# Mutating a nanobody against an imelysin-like protein

The target is an imelysin-like domain-containing protein from Geodermatophilaceae: MRLLCALPVSLLVLSGCSQSEDDVRMDAFCSDVPALLRDVTADLNAFDGSDPASGPALVDDAVTRLEAVDPPADVSDEWDRLLTAWTGVRDLLGQADLTDPSANTALAPELESLGTELTEAGGAVDDWGQANC

The starting nanobody, numbered sequentially like the target: QGQLVESGGGLVQPGGSLRLSCADAGSTFSDHAMGWYRQAPGKERELVARIDSDGSTNYADFVKGRFTISRDNAKSTLYLQMNSLKPEDTAMYYCAKDVQIPYFSVPGYWGQGTRVTVSA

This is the structural model for those sequences.
Amino acid sequence: MRLLCALPVSLLVLSGCSQSEDDVRMDAFCSDVPALLRDVTADLNAFDGSDPASGPALVDDAVTRLEAVDPPADVSDEWDRLLTAWTGVRDLLGQADLTDPSANTALAPELESLGTELTEAGGAVDDWGQANC
Amino acid sequence: QGQLVESGGGLVQPGGSLRLSCADAGSTFSDHAMGWYRQAPGKERELVARIDSDGSTNYADFVKGRFTISRDNAKSTLYLQMNSLKPEDTAMYYCAKDVQIPYFSVPGYWGQGTRVTVSA
């Protein structure tokens, strides 16, 4: 059932109305996501390198928390862009030996490119939130 | 994109001193956090010291005030002054330049390393 409507019960059974479900997702997104993003960024900013394994684990946790968000349709493309970029960071940190200098020409530039994408995707989500929340 | 080249390693006696240098031939040196890491045979690479672009420093607990990290942005060079060296400081020492992503900075460019051997 893709749509929820405020119509009589007989019409709701026949058509379904995702508008009501999407409105609920909108309200939850506007209410909860700013705090989620603040918490995720605070955890990432606290990384100091003293335990090298904690960096990849922090990014993995960030991705898991972002994956739990169910965005409203109007921002889902922007959210997917942000999630895809963070997933790329997680995958790169988990697969590559970034300590090998031969990777300086391939892996480090890819991580930098993901950083640029994260800035743009994060800005797009922010811009949407300011306009719609 | 940097080419990082370490120098200044060598053989010293316990209690001795060495100064490591790391030259960054790439651009944007002053915009990046940098660090010194070490790897002893059979062990994993570990942080020794890190310095942010604003000059803030962070040291591994085993340093215990014996080492000082510094940077000269005009020369695009990172330093590690190592005093009171101990046999357990024997390792390959690597320079790293961080890749900055939003809210997170991670080593992404590495040098080839310079060997430090501390023995009687």
């Amino acid at each position: 059932m893709r749509l929820l409507c405020a119509l009589p019960v007989s019409l709701l059974v026949l058509s379904g109305c995702s508008q009501s479900e999407d409105d609920v997702r909108m309200d939850a997104f506007c209410s909860d996501v700013p705090a989620l993003l603040r918490d995720v960024t605070a955890d990432l900013n606290a990384f100091d390198g003293s335990d090298p394994a904690s960096g990849p684990a922090l990014v993995d946790d960030a991705v898991t928390r972002l994956e739990a968000v169910d965005p409203p349709a109007d921002v889902s493309d922007e959210w997917d862009r942000l999630l895809t970029a963070w997933t790329g960071v997680r995958d790169l940190l988990g697969q590559a030996d970034l300590t090998d200098p031969s990777a300086n020409t391939a892996l480090a530039p890819e991580l930098e490119s993901l950083g640029t994408e994260l800035t743009e995707a994060g800005g797009a989500v922010d811009d949407w939130g300011q306009a719609n929340c | 994109q940097g080419q990082l080249v370490e120098s200044g390693g060598g053989l010293v006696q316990p209690g001795g001193s060495l100064r490591l240098s790391c030259a960054d031939a790439g651009s944007t040196f002053s915009d990046h956090a940098m660090g010194w890491y070490r790897q002893a045979p059979g062990k994993e690479r570990e942080l020794v010291a890190r310095i942010d672009s604003d000059g803030s420093t962070n040291y591994a607990d085993f340093v215990k005030g014996r080492f000082t990290i510094s940077r000269d942005n005009a020369k695009s060079t990172l330093y590690l002054q190592m005093n009171s060296l101990k046999p357990e400081d024997t390792a390959m020492y690597y320079c790293a330049k961080d890749v900055q992503i939003p809210y997170f900075s991670v080593p992404g460019y590495w040098g080839q390393g310079t060997r430090v051997t501390v023995s009687a």

Every structure and binding outcome here is a computed prediction, not a measurement.

## 1. What do F104V, S105I and Y109H do together?

Predicted affinity falls sharply from that of the starting design, the first incumbent. In the binder's CDR3 loop, Phe104 lies against the target's Leu44, Phe47, Gly55 and Val59, while Tyr109 hydrogen-bonds to target Glu112. Shrinking both may weaken these contacts, but the variant has no reliable pose to inspect.

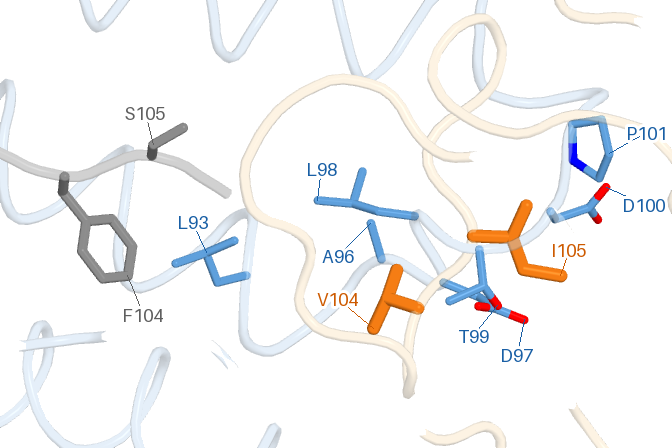
F104V and S105I are laid onto the earlier pose near target Leu93, Ala96 and Thr99, with old side chains gray, new ones orange and target residues blue. Each close-up shows one of several predicted models, with close polar atoms joined by dashes; a bond that most other predictions lack is treated as absent in the text.

## 2. How do Y103F, V106I and Y109D fare?

This variant ranks far lower and cannot be placed confidently. Binder Tyr109 normally rests on target Asn104, Ala108 and Glu112. An aspartate there might repel Glu112, though the other mutations could also contribute.

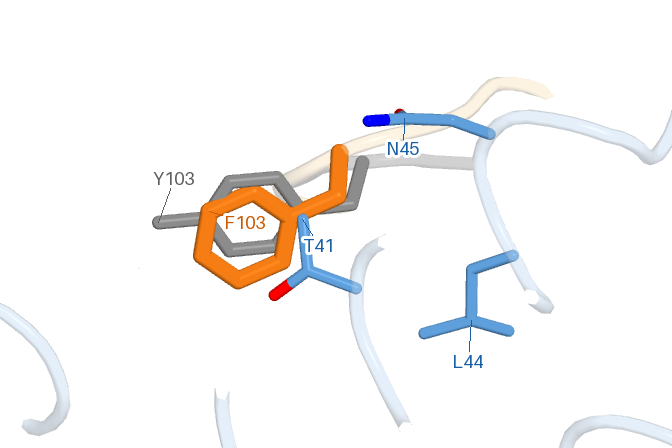
Y103F is shown beside target Thr41, Leu44 and Asn45.

## 3. What follows from V99I with Y103L?

The pair is predicted to be deleterious. Binder Ile99 adds target Ala108 to valine's contacts with Leu111 and Glu112. Binder Leu103 shifts its packing from target Asn45 to Leu44 but keeps the backbone hydrogen bond to Asn45. Binder Asn58 also gains a hydrogen bond to target Asp48, so the contacts do not readily explain the decline.

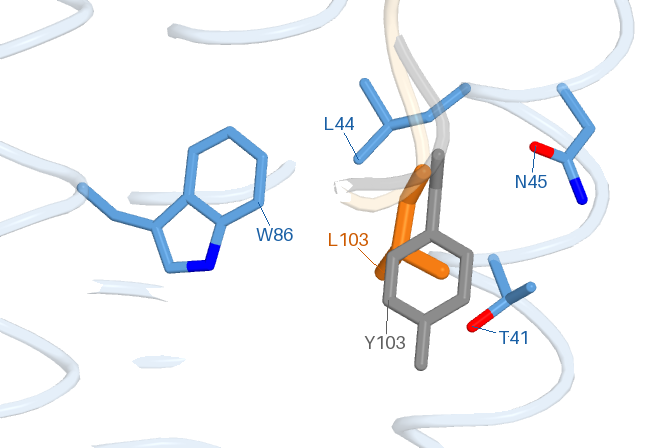
Y103L is shown with target Thr41, Leu44, Asn45 and Trp86.

## 4. What about V99I, Y103F and P107V?

Predicted affinity falls. Binder Ile99 again reaches target Ala108, and binder Phe103 trades packing on target Asn45 for Leu44. Neither proline nor valine at binder position 107 touches the target consistently. Variants 3 and 4 share V99I and the loss of tyrosine, leaving those effects entangled.

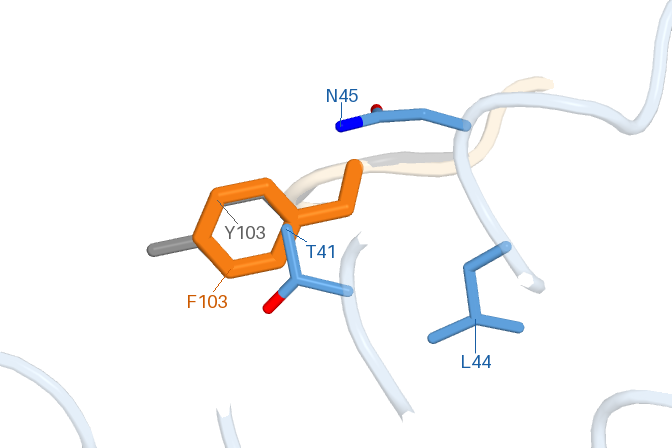
Y103F appears with target Thr41, Leu44 and Asn45.

## 5. What does P102L do alone?

It ranks far lower, with no dependable pose. Binder Pro102 sits against a target helix at Gly115, Leu118 and Thr119. Proline restricts the backbone, so this version of the loop may rely on it for shape.

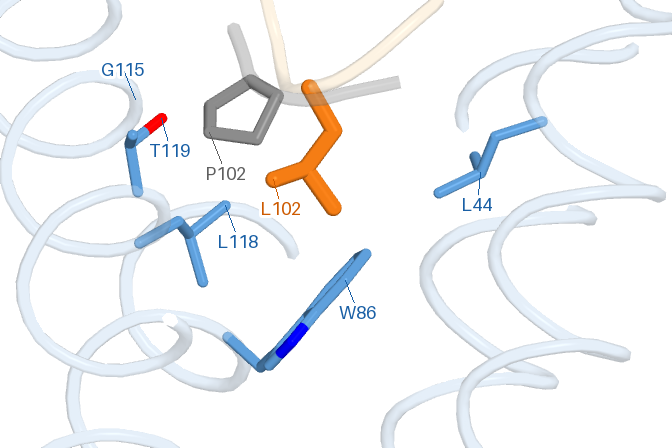
P102L is shown among target Leu44, Trp86, Gly115, Leu118 and Thr119.

## 6. Where do V99K, I101Y and Y103R rank?

They rank far below the incumbent, and the binding geometry is uncertain. Binder Val99 and Ile101 both touch target Leu111, and the isoleucine also meets target Trp86, Val89 and Gly115. This largely nonpolar surface may accommodate added charge and bulk poorly.

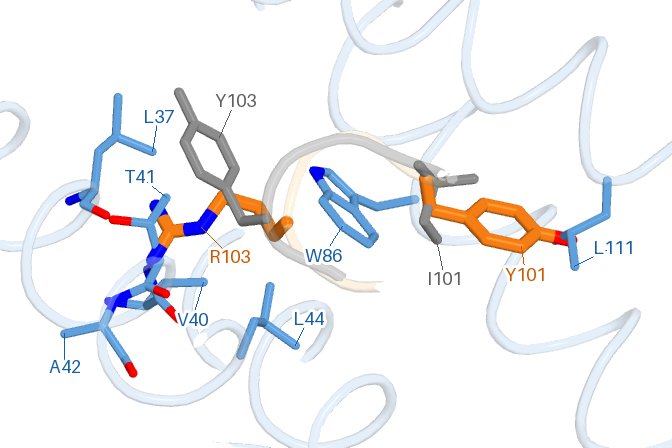
I101Y and Y103R are laid onto the earlier pose near target Thr41, Leu44, Trp86 and Leu111.

## 7. What is the effect of Y103Q?

The variant ranks lower. Binder Gln103 keeps target Thr41 and gains Leu44, but loses both the packing and the backbone hydrogen bond with Asn45. Binder Ile101 also slips off target Leu111. Together, these losses may matter in this version of the loop.

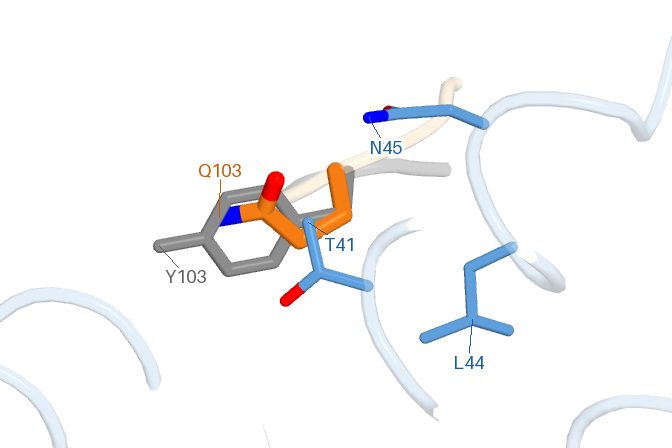
Y103Q is shown beside target Thr41, Leu44 and Asn45.

## 8. How does S105M compare?

Predicted affinity drops steeply. Serine and methionine at binder position 105 both merely graze target Phe47, and binder His32 gains a hydrogen bond to target Glu112. The contacts leave this result unexplained.

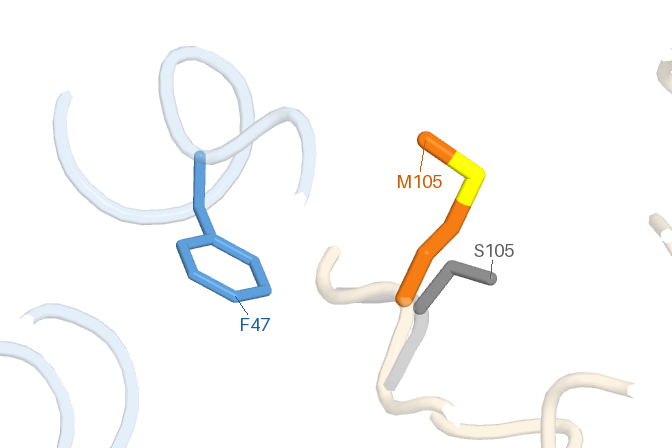
S105M is shown next to target Phe47.

## 9. What happens with V99Y?

The mutation is predicted to be strongly deleterious, so the starting design remains the incumbent. Binder Val99 nestles against target Leu111 and Glu112. A tyrosine ring may be too large there, although no trustworthy pose confirms a clash.

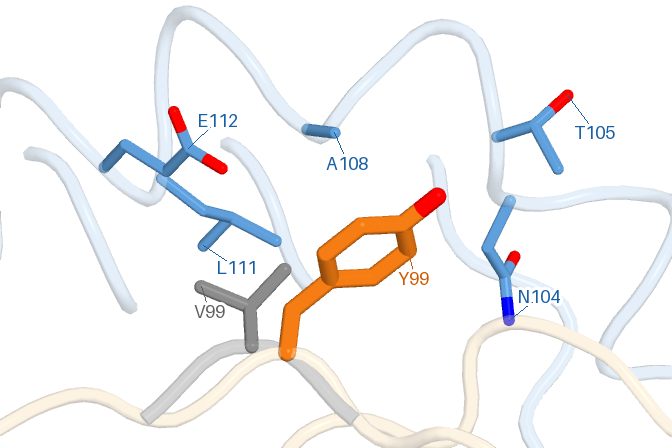
V99Y is shown near target Ala108, Leu111 and Glu112.

## 10. What do Q100K, F104M and V106W do together?

Predicted affinity rises, and this variant becomes the incumbent. Where binder Val106 touches only target Leu93, tryptophan also spans Phe47, Pro52 and Pro56. Binder Met104 retains target Leu44, Phe47 and Val59 but releases Gly55. Binder Lys100 just brushes target Glu112 and Gly115, whereas glutamine has no lasting contact.

Elsewhere, binder Ile101 loses target Val89 and Leu111, and binder Tyr103 moves its packing from target Asn45 to Leu44. The broad tryptophan ring covering nonpolar surface is a plausible source of the gain, but no variant isolates it.

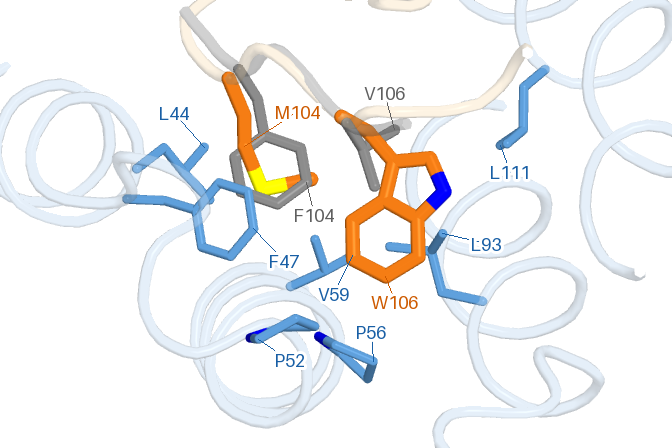
F104M and V106W are shown among target Leu44, Phe47, Pro52, Pro56, Val59 and Leu93.

## 11. How does Y103Q fare on this incumbent?

It is predicted to be neutral and is not kept. Like tyrosine, binder Gln103 touches target Thr41 and Leu44 and holds the backbone hydrogen bond to Asn45. Binder Lys100 gains a backbone hydrogen bond to target Glu112, while binder Trp106 exchanges target Pro52 for Ala96. Unlike in variant 7, position 103 gives up no contact, which may explain the tolerance.

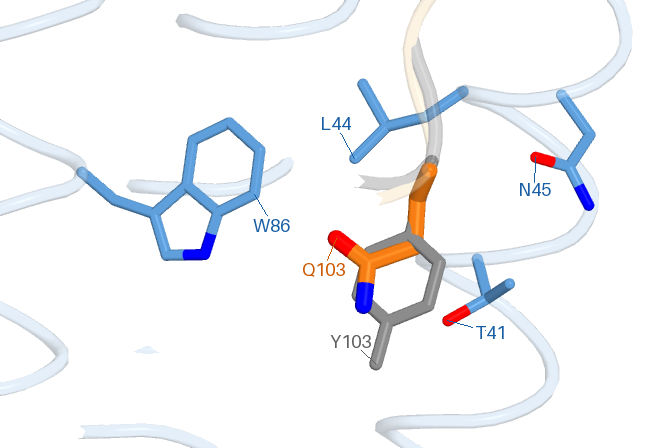
Y103Q appears with target Thr41, Leu44, Asn45 and Trp86.

## 12. How does P102L fare on this incumbent?

It ranks higher and is carried forward. Binder Pro102 touches target Gly115 and Leu118; leucine leaves Gly115 and reaches the hydrophobic Leu44 and Trp86. Binder Tyr37 gains a hydrogen bond to the backbone of target Gly49, and binder Ile101 recovers target Val89. Binder Tyr103 returns from target Leu44 to Asn45 but loses its backbone bond, and binder Met104 leaves target Val59.

The same mutation ranks far lower in variant 5. The three mutations adopted since may reposition the loop so that leucine fits.

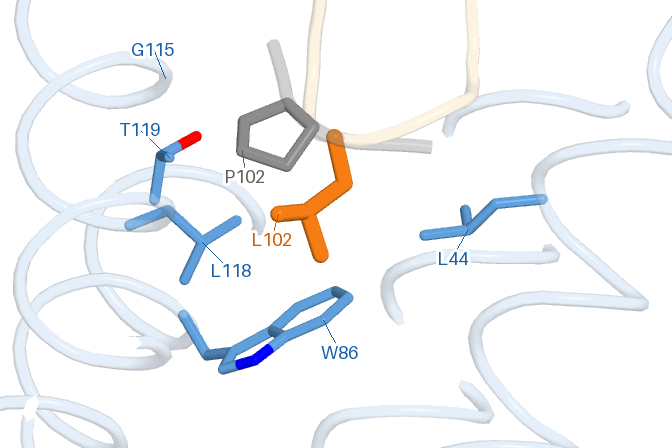
P102L appears among target Leu44, Trp86, Gly115, Leu118 and Thr119.

## 13. What follows from L102D, S105K and G108S?

Predicted affinity falls sharply, and no convincing pose emerges. Aspartate would put a charge where binder Leu102 meets target Leu44, Trp86 and Leu118. Replacing binder Gly108 might also disturb its backbone hydrogen bond with target Thr105, and lysine, like methionine earlier, enlarges binder position 105. Any of these could contribute.

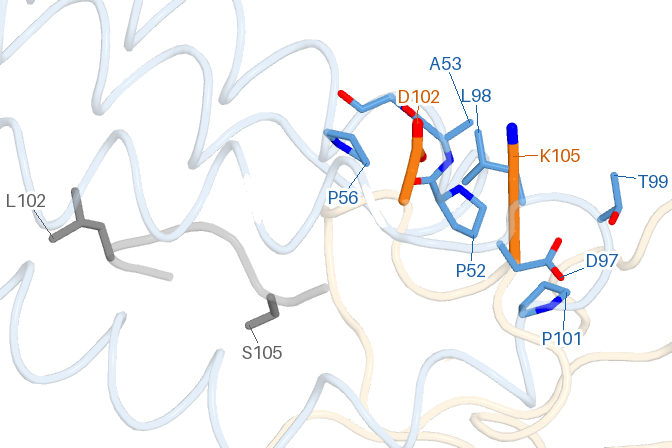
L102D and S105K are laid onto the earlier pose near target Pro52, Pro56, Asp97 and Thr99.

## 14. What about P107R with G108T?

The pair ranks far lower, with its placement unresolved. In the incumbent, binder Pro107 lies against target Phe47 and Pro52, and binder Gly108 bonds backbone to backbone with target Thr105. Proline and glycine may support a loop shape that arginine and threonine cannot.

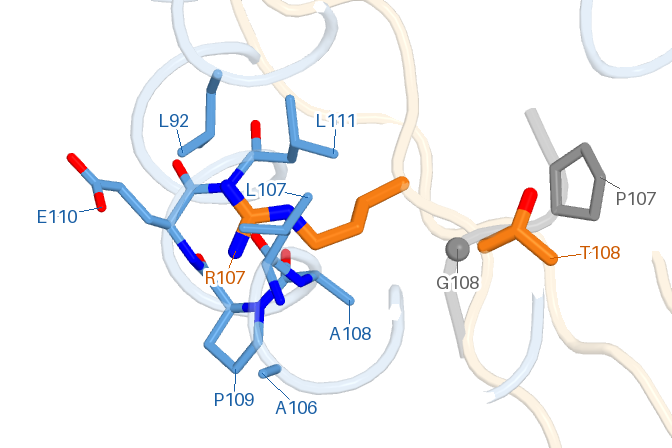
P107R and G108T are laid onto the earlier pose near target Leu92, Ala108, Pro109 and Leu111.

## 15. What do N58K and Y103Q do together?

They are predicted to be beneficial, and both are kept. In CDR2, binder Asn58 only skims target Asp48, whereas lysine presses against it and forms a salt bridge. Binder Gln103 keeps target Thr41 and Asn45 and adds Leu44, while binder Tyr109 loses packing on target Glu112. Since Y103Q alone never ranks higher on earlier incumbents, the charge pair is the likelier cause, though N58K is untested alone.

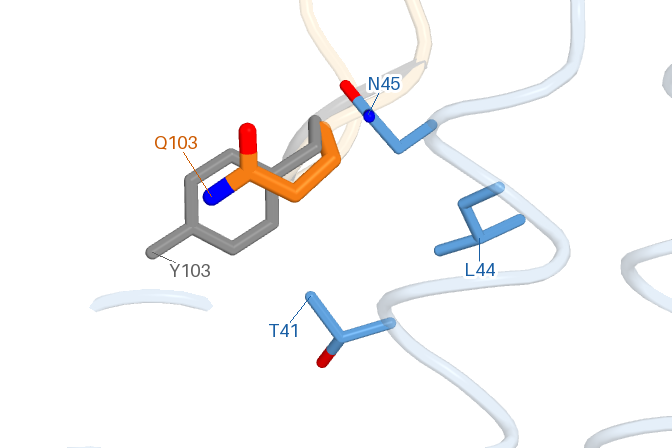
Y103Q is drawn with target Thr41, Leu44 and Asn45.

## What does this target want from a binder?

The best design ranks far above the start and carries N58K, Q100K, P102L, Y103Q, F104M and V106W: QGQLVESGGGLVQPGGSLRLSCADAGSTFSDHAMGWYRQAPGKERELVARIDSDGSTKYADFVKGRFTISRDNAKSTLYLQMNSLKPEDTAMYYCAKDVKILQMSWPGYWGQGTRVTVSA

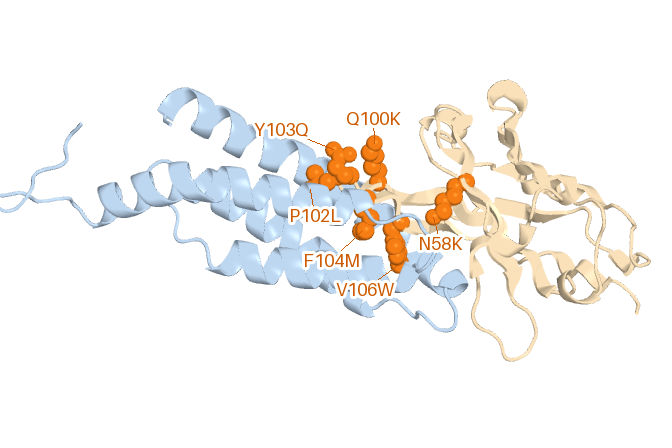
The final complex shows the target in pale blue and the binder in pale orange, with side chains that differ from the start as orange spheres.

The predictions favor a largely hydrophobic CDR3. Binder Trp106 spreads across target Phe47, Pro56, Leu93 and Leu111. Binder Leu102 and Met104 flank target Leu44, the leucine also reaching Trp86 and Leu118. Compact aliphatic side chains at binder positions 99 and 101 cover target Leu111. Leucine at 102 is favored only once Lys100, Met104 and Trp106 are present in the binder, and glutamine at 103 likewise depends on its neighbors.

Around this core, the models favor polar partners: binder Lys58 for target Asp48, binder His32 and Tyr109 for target Glu112, and the backbones of binder Gly108 and Trp110 for target Thr105. The binder's framework also contributes, with Arg45 and Trp110 on target Pro101 and Leu47 on target Gly49 and Ser50.

The predictions disfavor tyrosine at binder position 99 and methionine at 105, each tested alone on the starting design. Charges at binder positions 99 and 102, and replacements of Pro107, Gly108 or Tyr109, also look risky, though that evidence comes only from combined mutations.